Variants of a minibinder against an archaeal proteasome assembly chaperone

The starting design is a 65-residue minibinder whose two helices and connecting loop lie against the target, a proteasome assembly chaperone family protein from Archaea.

Target sequence: MSQTELKLDKEPGVENPLFIEGLAGIGHIGRNCVSYLADNLEAEKIGEIHSHHFPPYTIVDDGKKVEMIKNNIYQLQRDEGRDIILLEGNAQASNPEGHYDIAEVILDFIEDLEADEILTIGGYGTGDVVEEPDVFGAVTDEDQREIYEEFLEFDHEVGQIVGVSGLLVSMGRERGIKGVCILGETPGFLLSDPKSTEAVLQTLEKILEVDLDYSDLDEKVQESQEVLKKLQNLKQSQSPDQDSQGGSDLGYIG

Starting design: HLTPKEVQEKKEKLAFLYLASGFIKAQIKESKGDKDIDPQQIEITQQNFINRKMKVINELIASAQ

The two are predicted to dock like this:
């Protein structure tokens, strides 16, 4: 008995699509990237995912309307390039069985679409300040590496990709579907990392051969850089090589 | 095992991670009432940072013999 439901409001019109997934995760990078793509490219929403494995809460919006937590599915039919299915949202399973159950339901959908590739978007948290984020890649197959080597950095230390994003790619390969994990480098302690999000979007722009408008991100990126400056200054004040300046300026250090 | 330089670098990273934990708490406080910040995103951020701290701690313990 499946406790996860993928409900379509409209039959997909795509053929052999590229499947792109971005859910809540480190730095909010995956969800924000795919949501930004959907908005910018005016993708059509065609369905939702609900699950009993999601945490038991309800969203109350500004209009005081209630809404179940969910992930959203969009399609993008293209005259040139591959058709695309996008999956984005803030909902994640709260237990290990849920991640697998949700991944299986998504993969059944991917197979029904005869999708030819899975791309998942996430973040890799370094635990340190990141000024110029790299965009890392991990692949199912050598020919995927050859395709993506010009866009993604493969010289990295990522050892695990936790959750549905990793499972879709690894379990998808067991079903004969090739895939790529795309990970924006991030400190890992930001609730949202717009600079890493922008770096990943710029990479996706090249991969998908689309033009994106970044104007909605510019202010957020600037604010994020100010946060990173504060943290870098805090880090330097711990250094034994630093001249003492009378550093009581850092009120959140215990 | 770790060289003395590597041990010092990990100690400095651990100290920085404790500072950043305070920053996460400040971000959560400022996000109260912000519809764009989902409770699961907060939980993911906190758990990732706990895991990162434990990784550094375990590496230092292993090097101490």

The binder's first helix rests on target F189 and on a target helix carrying L231 and L234. Its second helix runs along the target loops around G25, Q92 and L191, and its loop passes target Y57 and N90. All structures and effects here are computed, not measured, with a structure prediction model scoring each interface. Each variant is compared with the parent sequence, the best design up to that point.

1. Binder L19, in the first helix, rests against target L234. What does L19→Y do? Predicted binding is unchanged, and the leucine stays. The tyrosine keeps target L234 and reaches L250, while binder D38 trades its hydrogen bond to target Y57 for contacts with target H28 and R31. These shifts appear to bring no net benefit.

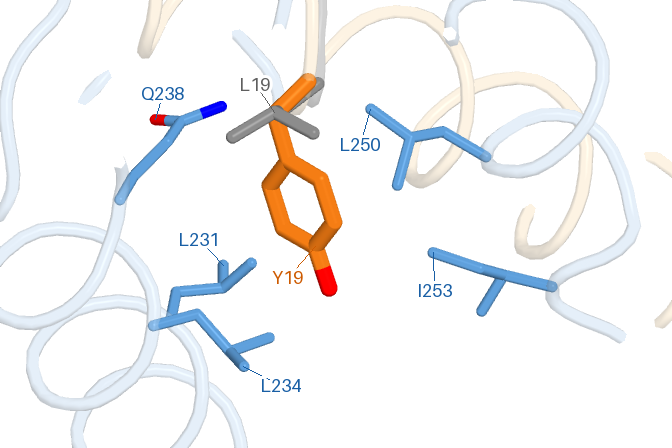
L19→Y near target L231, L234 and L250, with the old side chain gray, the new one orange and target residues blue. These views use one predicted model apiece and draw its polar contacts as dashes; a bond that most other predictions lack is treated as absent in the text.

2. In the binder's loop, D38 hydrogen-bonds to target Y57 and touches target N90. How does D38→T fare? Predicted binding is greatly improved, and T38 enters the parent sequence. Threonine keeps the hydrogen bond and also lies against Y57. Binder D36 now forms a salt bridge with target R31 and hydrogen bonds with target H28 and N90. A neutral, branched residue may fit the tyrosine better while letting the nearby aspartate settle into this polar site.

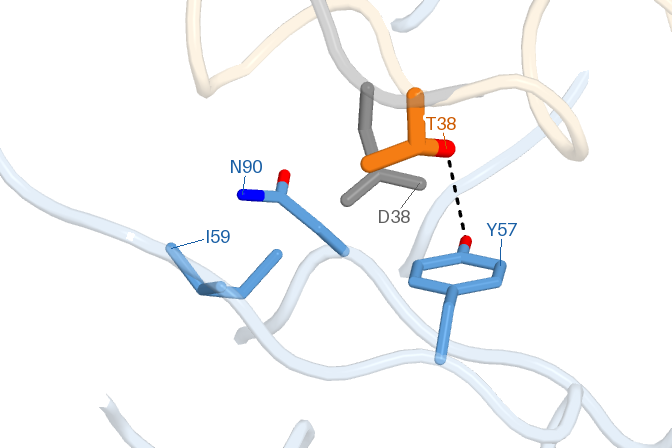
D38→T with target Y57, I59 and N90.

3. Binder D36 now engages target H28, R31 and N90. What follows from lengthening it with D36→E? The variant is level with the parent sequence by the score and is not kept. Glutamate holds R31 and N90, but target H28 loses its hydrogen bonds to this residue's backbone and to binder Q41. Either acid seems adequate, and those bonds to H28 look dispensable.

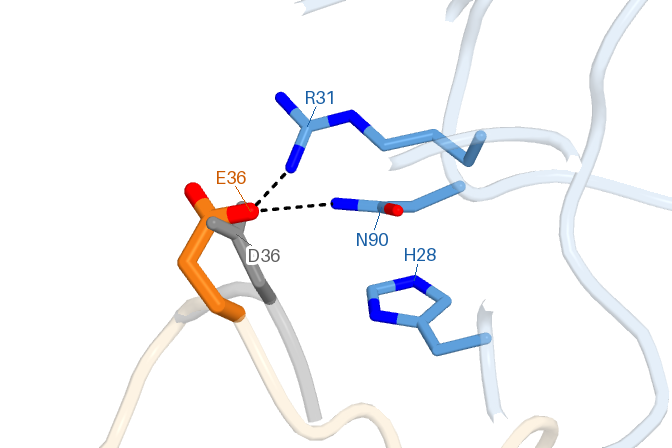
D36→E with target H28, R31 and N90.

4. R52, in the binder's second helix, hydrogen-bonds to target Y124 and the backbone of G125 and T126, and lies along T126 and G127. What is the effect of R52→Q? The variant is superior by the score and becomes the parent sequence. Glutamine bonds to the backbone of target G125 and P187, and binder F16 leaves target D128. Since contacts are lost overall, the gain may come from removing a long, positively charged side chain from between these target loops.

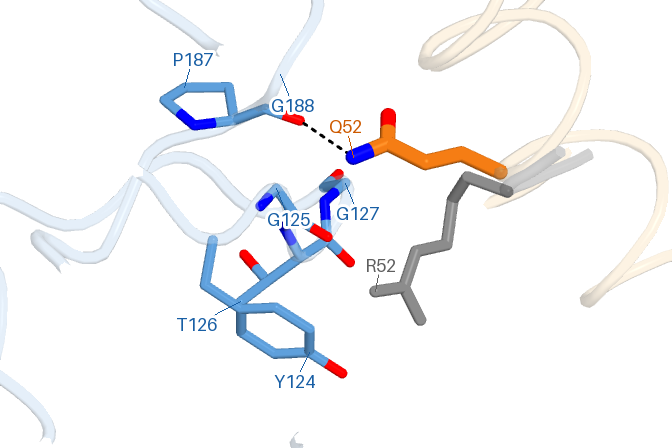
R52→Q with target Y124 through G127, P187 and G188.

5. Y18, in the binder's first helix, has no lasting contact with the target. Does Y18→V matter? The mutation leaves predicted binding unchanged and is dropped. Valine finds no stable partner either, which suggests that this position lies outside the working interface.

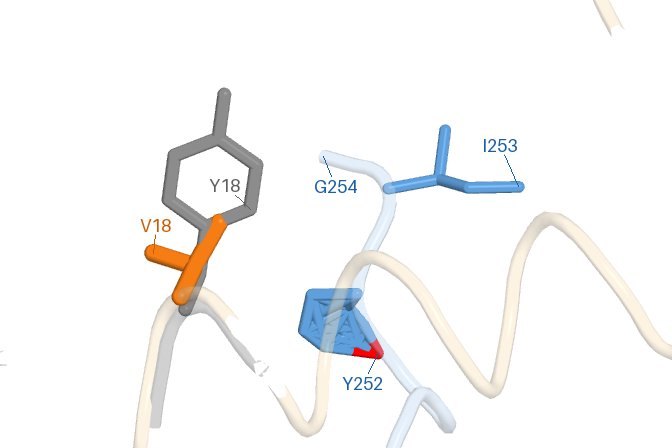
Y18→V with target Y252, I253 and G254.

6. Binder Q41, early in the second helix, hydrogen-bonds to target H28 and to the backbone of target G25 and L191. What happens with Q41→Y? Predicted binding is reduced, so Q41 remains. Tyrosine bonds to the backbone of target G25, G27, H28 and L191, and binder F16 regains target D128. However, binder K13 loses a salt bridge to target D128, binder D36 its bond to target H28, and binder I37 its contact with target L191. The bulky ring probably makes its own bonds at the expense of the surrounding fit.

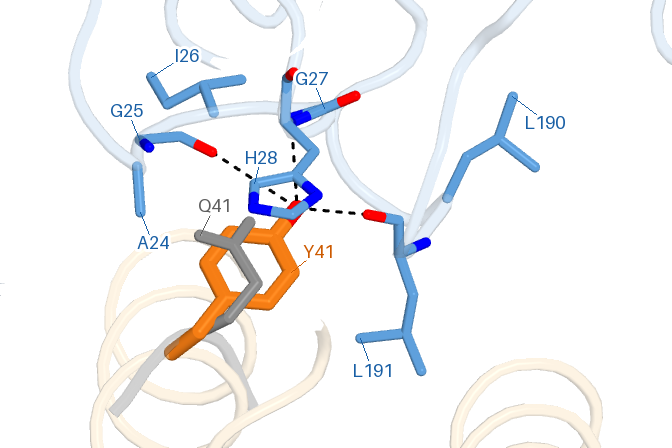
Q41→Y with target A24 through H28, L190 and L191.

7. F49, in the binder's second helix, sits against target F189. How does F49→L compare? It improves predicted binding, and L49 joins T38 and Q52 in the parent sequence. Leucine touches the same target residue, so the contacts alone do not explain the gain. A smaller, nonaromatic side chain may fit more easily beside a ring that several other binder residues also approach.

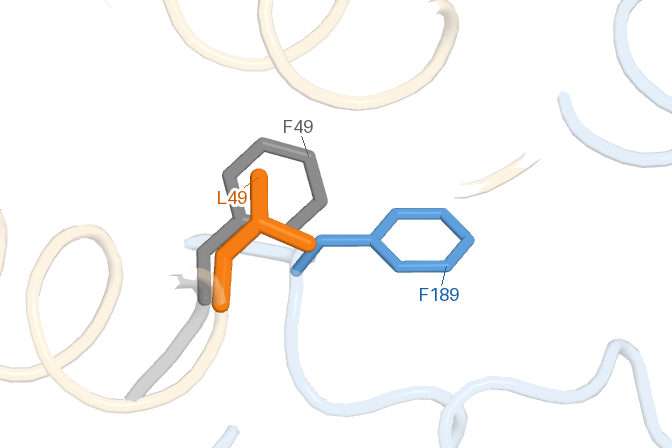
F49→L beside target F189.

8. In this parent sequence, binder Q52 hydrogen-bonds to the backbone of target P187. What comes of shortening it with Q52→N? Predicted binding holds steady, and Q52 is retained. Asparagine bonds instead to the backbone of target G125 and G127. Binder K55 gains a salt bridge with target E157 and binder N48 meets target G188, while binder L49 parts from target F189. One arrangement appears about as good as the other.

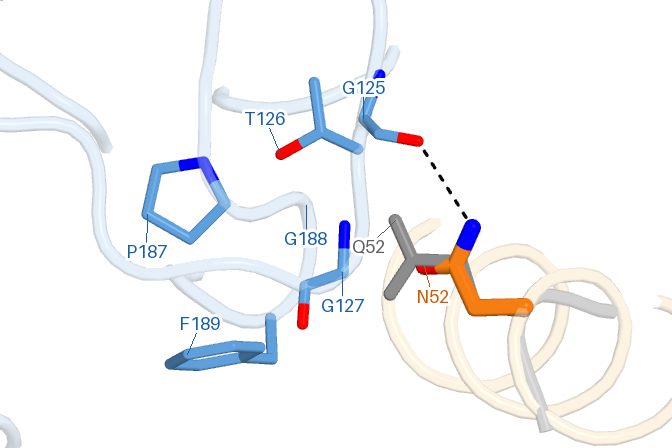
Q52→N with target G125 through G127 and P187 through F189.

9. Binder L19 makes a nonpolar contact with target L234. What if L19→E puts a charge there? The score hardly moves, and the parent sequence stands. Glutamate only grazes target Q238, and binder D36 settles against target N90. The leucine's contact with L234 seems to contribute little.

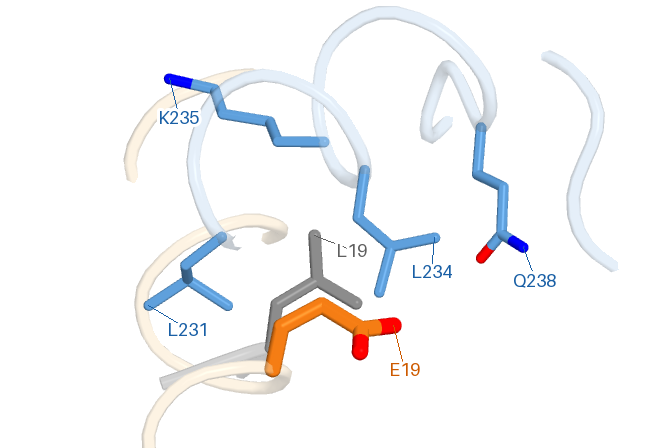
L19→E with target L231, L234, K235 and Q238.

10. A64, at the end of the binder's second helix, has no consistent target partner. What does A64→E bring? Predicted binding is unchanged, so the mutation is set aside. Glutamate also stays free of the target, though binder N48 picks up a contact with target G188. A charge is probably tolerated here because the position is peripheral.

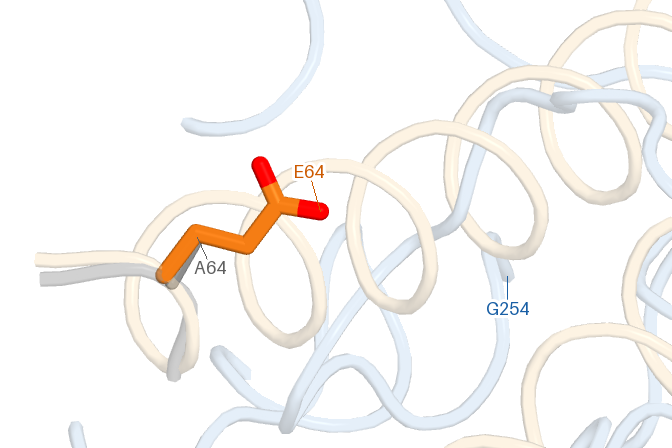
A64→E with target G254.

11. Binder Q40, near the start of the second helix, lies against target P55 and Q92. It hydrogen-bonds to the Q92 backbone and, through its own backbone, to target Y57. How does Q40→D turn out? The variant is inferior by the score, and Q40 stays. Aspartate touches only target A91, and binder D36 loses its bond to target N90. New contacts from binder L19, F23 and T38 do not make up the difference. Aspartate is likely too short to span the site, and it cannot donate a side-chain hydrogen bond as an amide can.

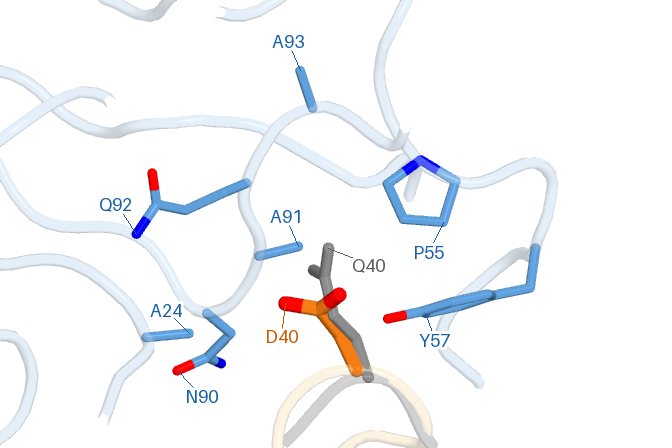
Q40→D with target P55, Y57 and N90 through A93.

12. Binder L49 leans on target F189. What is the result of L49→M? The two designs are comparable by the score, and leucine is kept. Methionine also meets F189, while binder Q52 loses its bond to target P187. As both residues do better than phenylalanine, the site seems to prefer a nonpolar chain to a rigid ring.

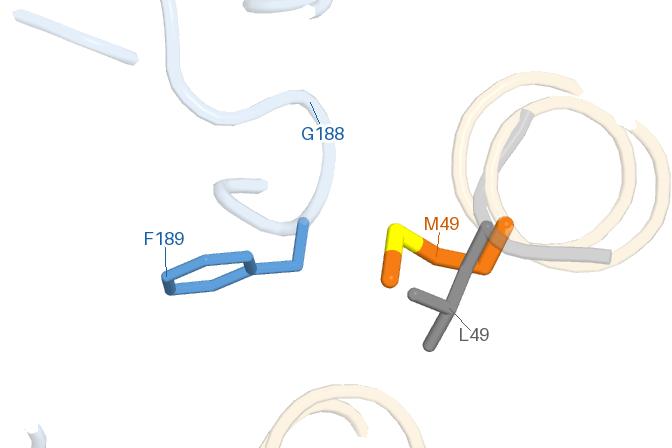
L49→M with target G188 and F189.

13. Binder Q52 offers its amide to the backbone of target P187. What does the matching acid, Q52→E, do? Predicted binding is essentially the same, and the mutation is not carried forward. Glutamate gives up the hydrogen bond and rests on target G127. With glutamine, asparagine and glutamate performing alike, the absence of arginine's length or positive charge probably matters more than any particular bond.

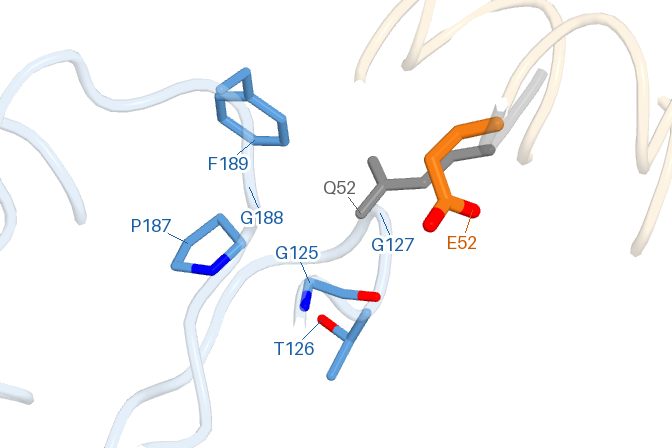
Q52→E with target G125 through G127 and P187 through F189.

14. How does L19→Q, a neutral polar replacement for the binder leucine beside target L234, perform? It leaves predicted binding unchanged, and L19 remains. Glutamine just brushes target L234 and Q238. Aliphatic, aromatic, acidic and amide side chains all score similarly here, as might be expected at the rim of an interface.

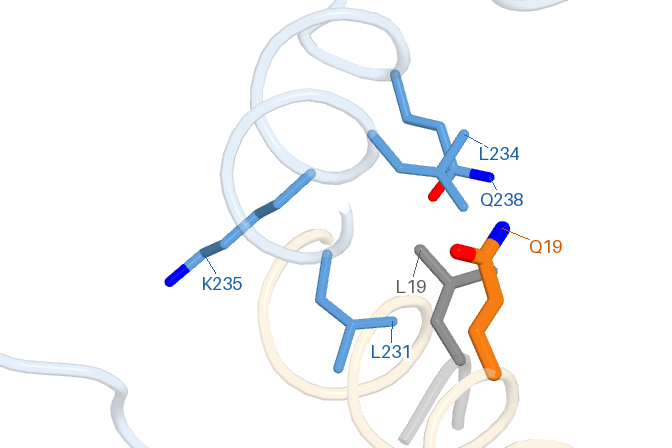
L19→Q with target L231, L234, K235 and Q238.

15. I24, in the binder's first helix, presses against target F189. What follows from I24→R? The mutation reduces predicted binding and is discarded. Arginine makes only glancing contact with F189, although binder N48 gains a contact with target G188. The likely cost is the replacement of a compact nonpolar partner for the ring with a long, charged one that prefers water.

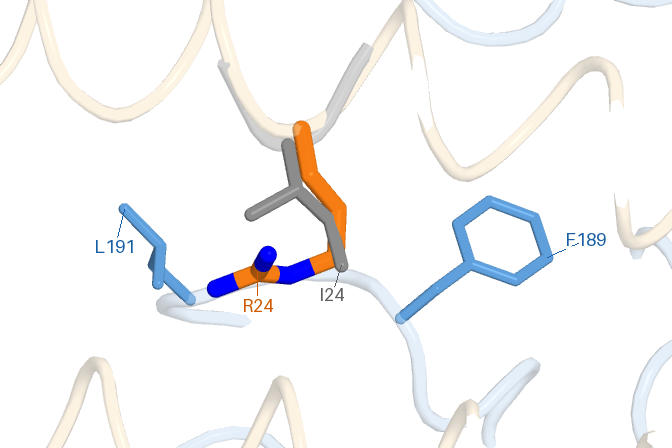
I24→R with target F189 and L191.

The best design of the series is D38→T + F49→L + R52→Q. It is far superior to the starting design by the score, and its interface is predicted with confidence.

Final design: HLTPKEVQEKKEKLAFLYLASGFIKAQIKESKGDKDITPQQIEITQQNLINQKMKVINELIASAQ

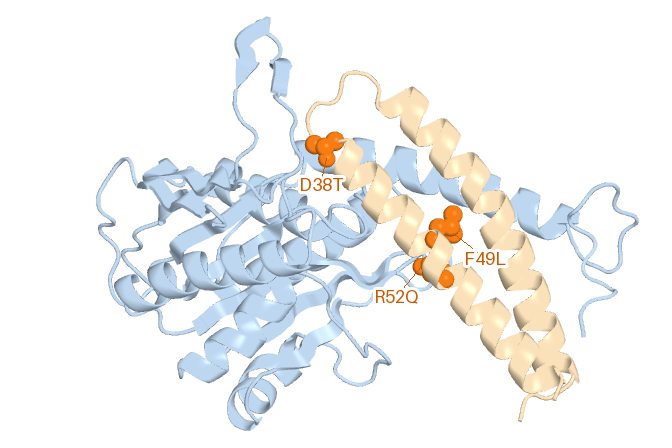
The final complex, with the target pale blue, the binder pale orange and the side chains from D38→T + F49→L + R52→Q as orange spheres.

The predictions favor a binder that covers target F189 and L191 with largely nonpolar side chains. Binder F16, A20, I24, T45 and L49 surround F189, binder I37, I42 and T45 meet L191, and binder F16 and F23 extend the patch to target L231. Among these, only positions 24 and 49 are varied: isoleucine is preferred to arginine at 24, and leucine or methionine to phenylalanine at 49.

On the polar side, the predictions favor glutamines at binder positions 40 and 41 to reach the backbone of the target's loops, threonine at 38 against target Y57, and either acid at 36 facing target R31. Binder position 52 accepts glutamine, asparagine or glutamate, while 18, 19 and 64 tolerate the mutations tried. For predicted binding, the choices to avoid are arginine at 24 or 52, aspartate at 38 or 40, tyrosine at 41 and phenylalanine at 49, even where the larger residue makes more contacts.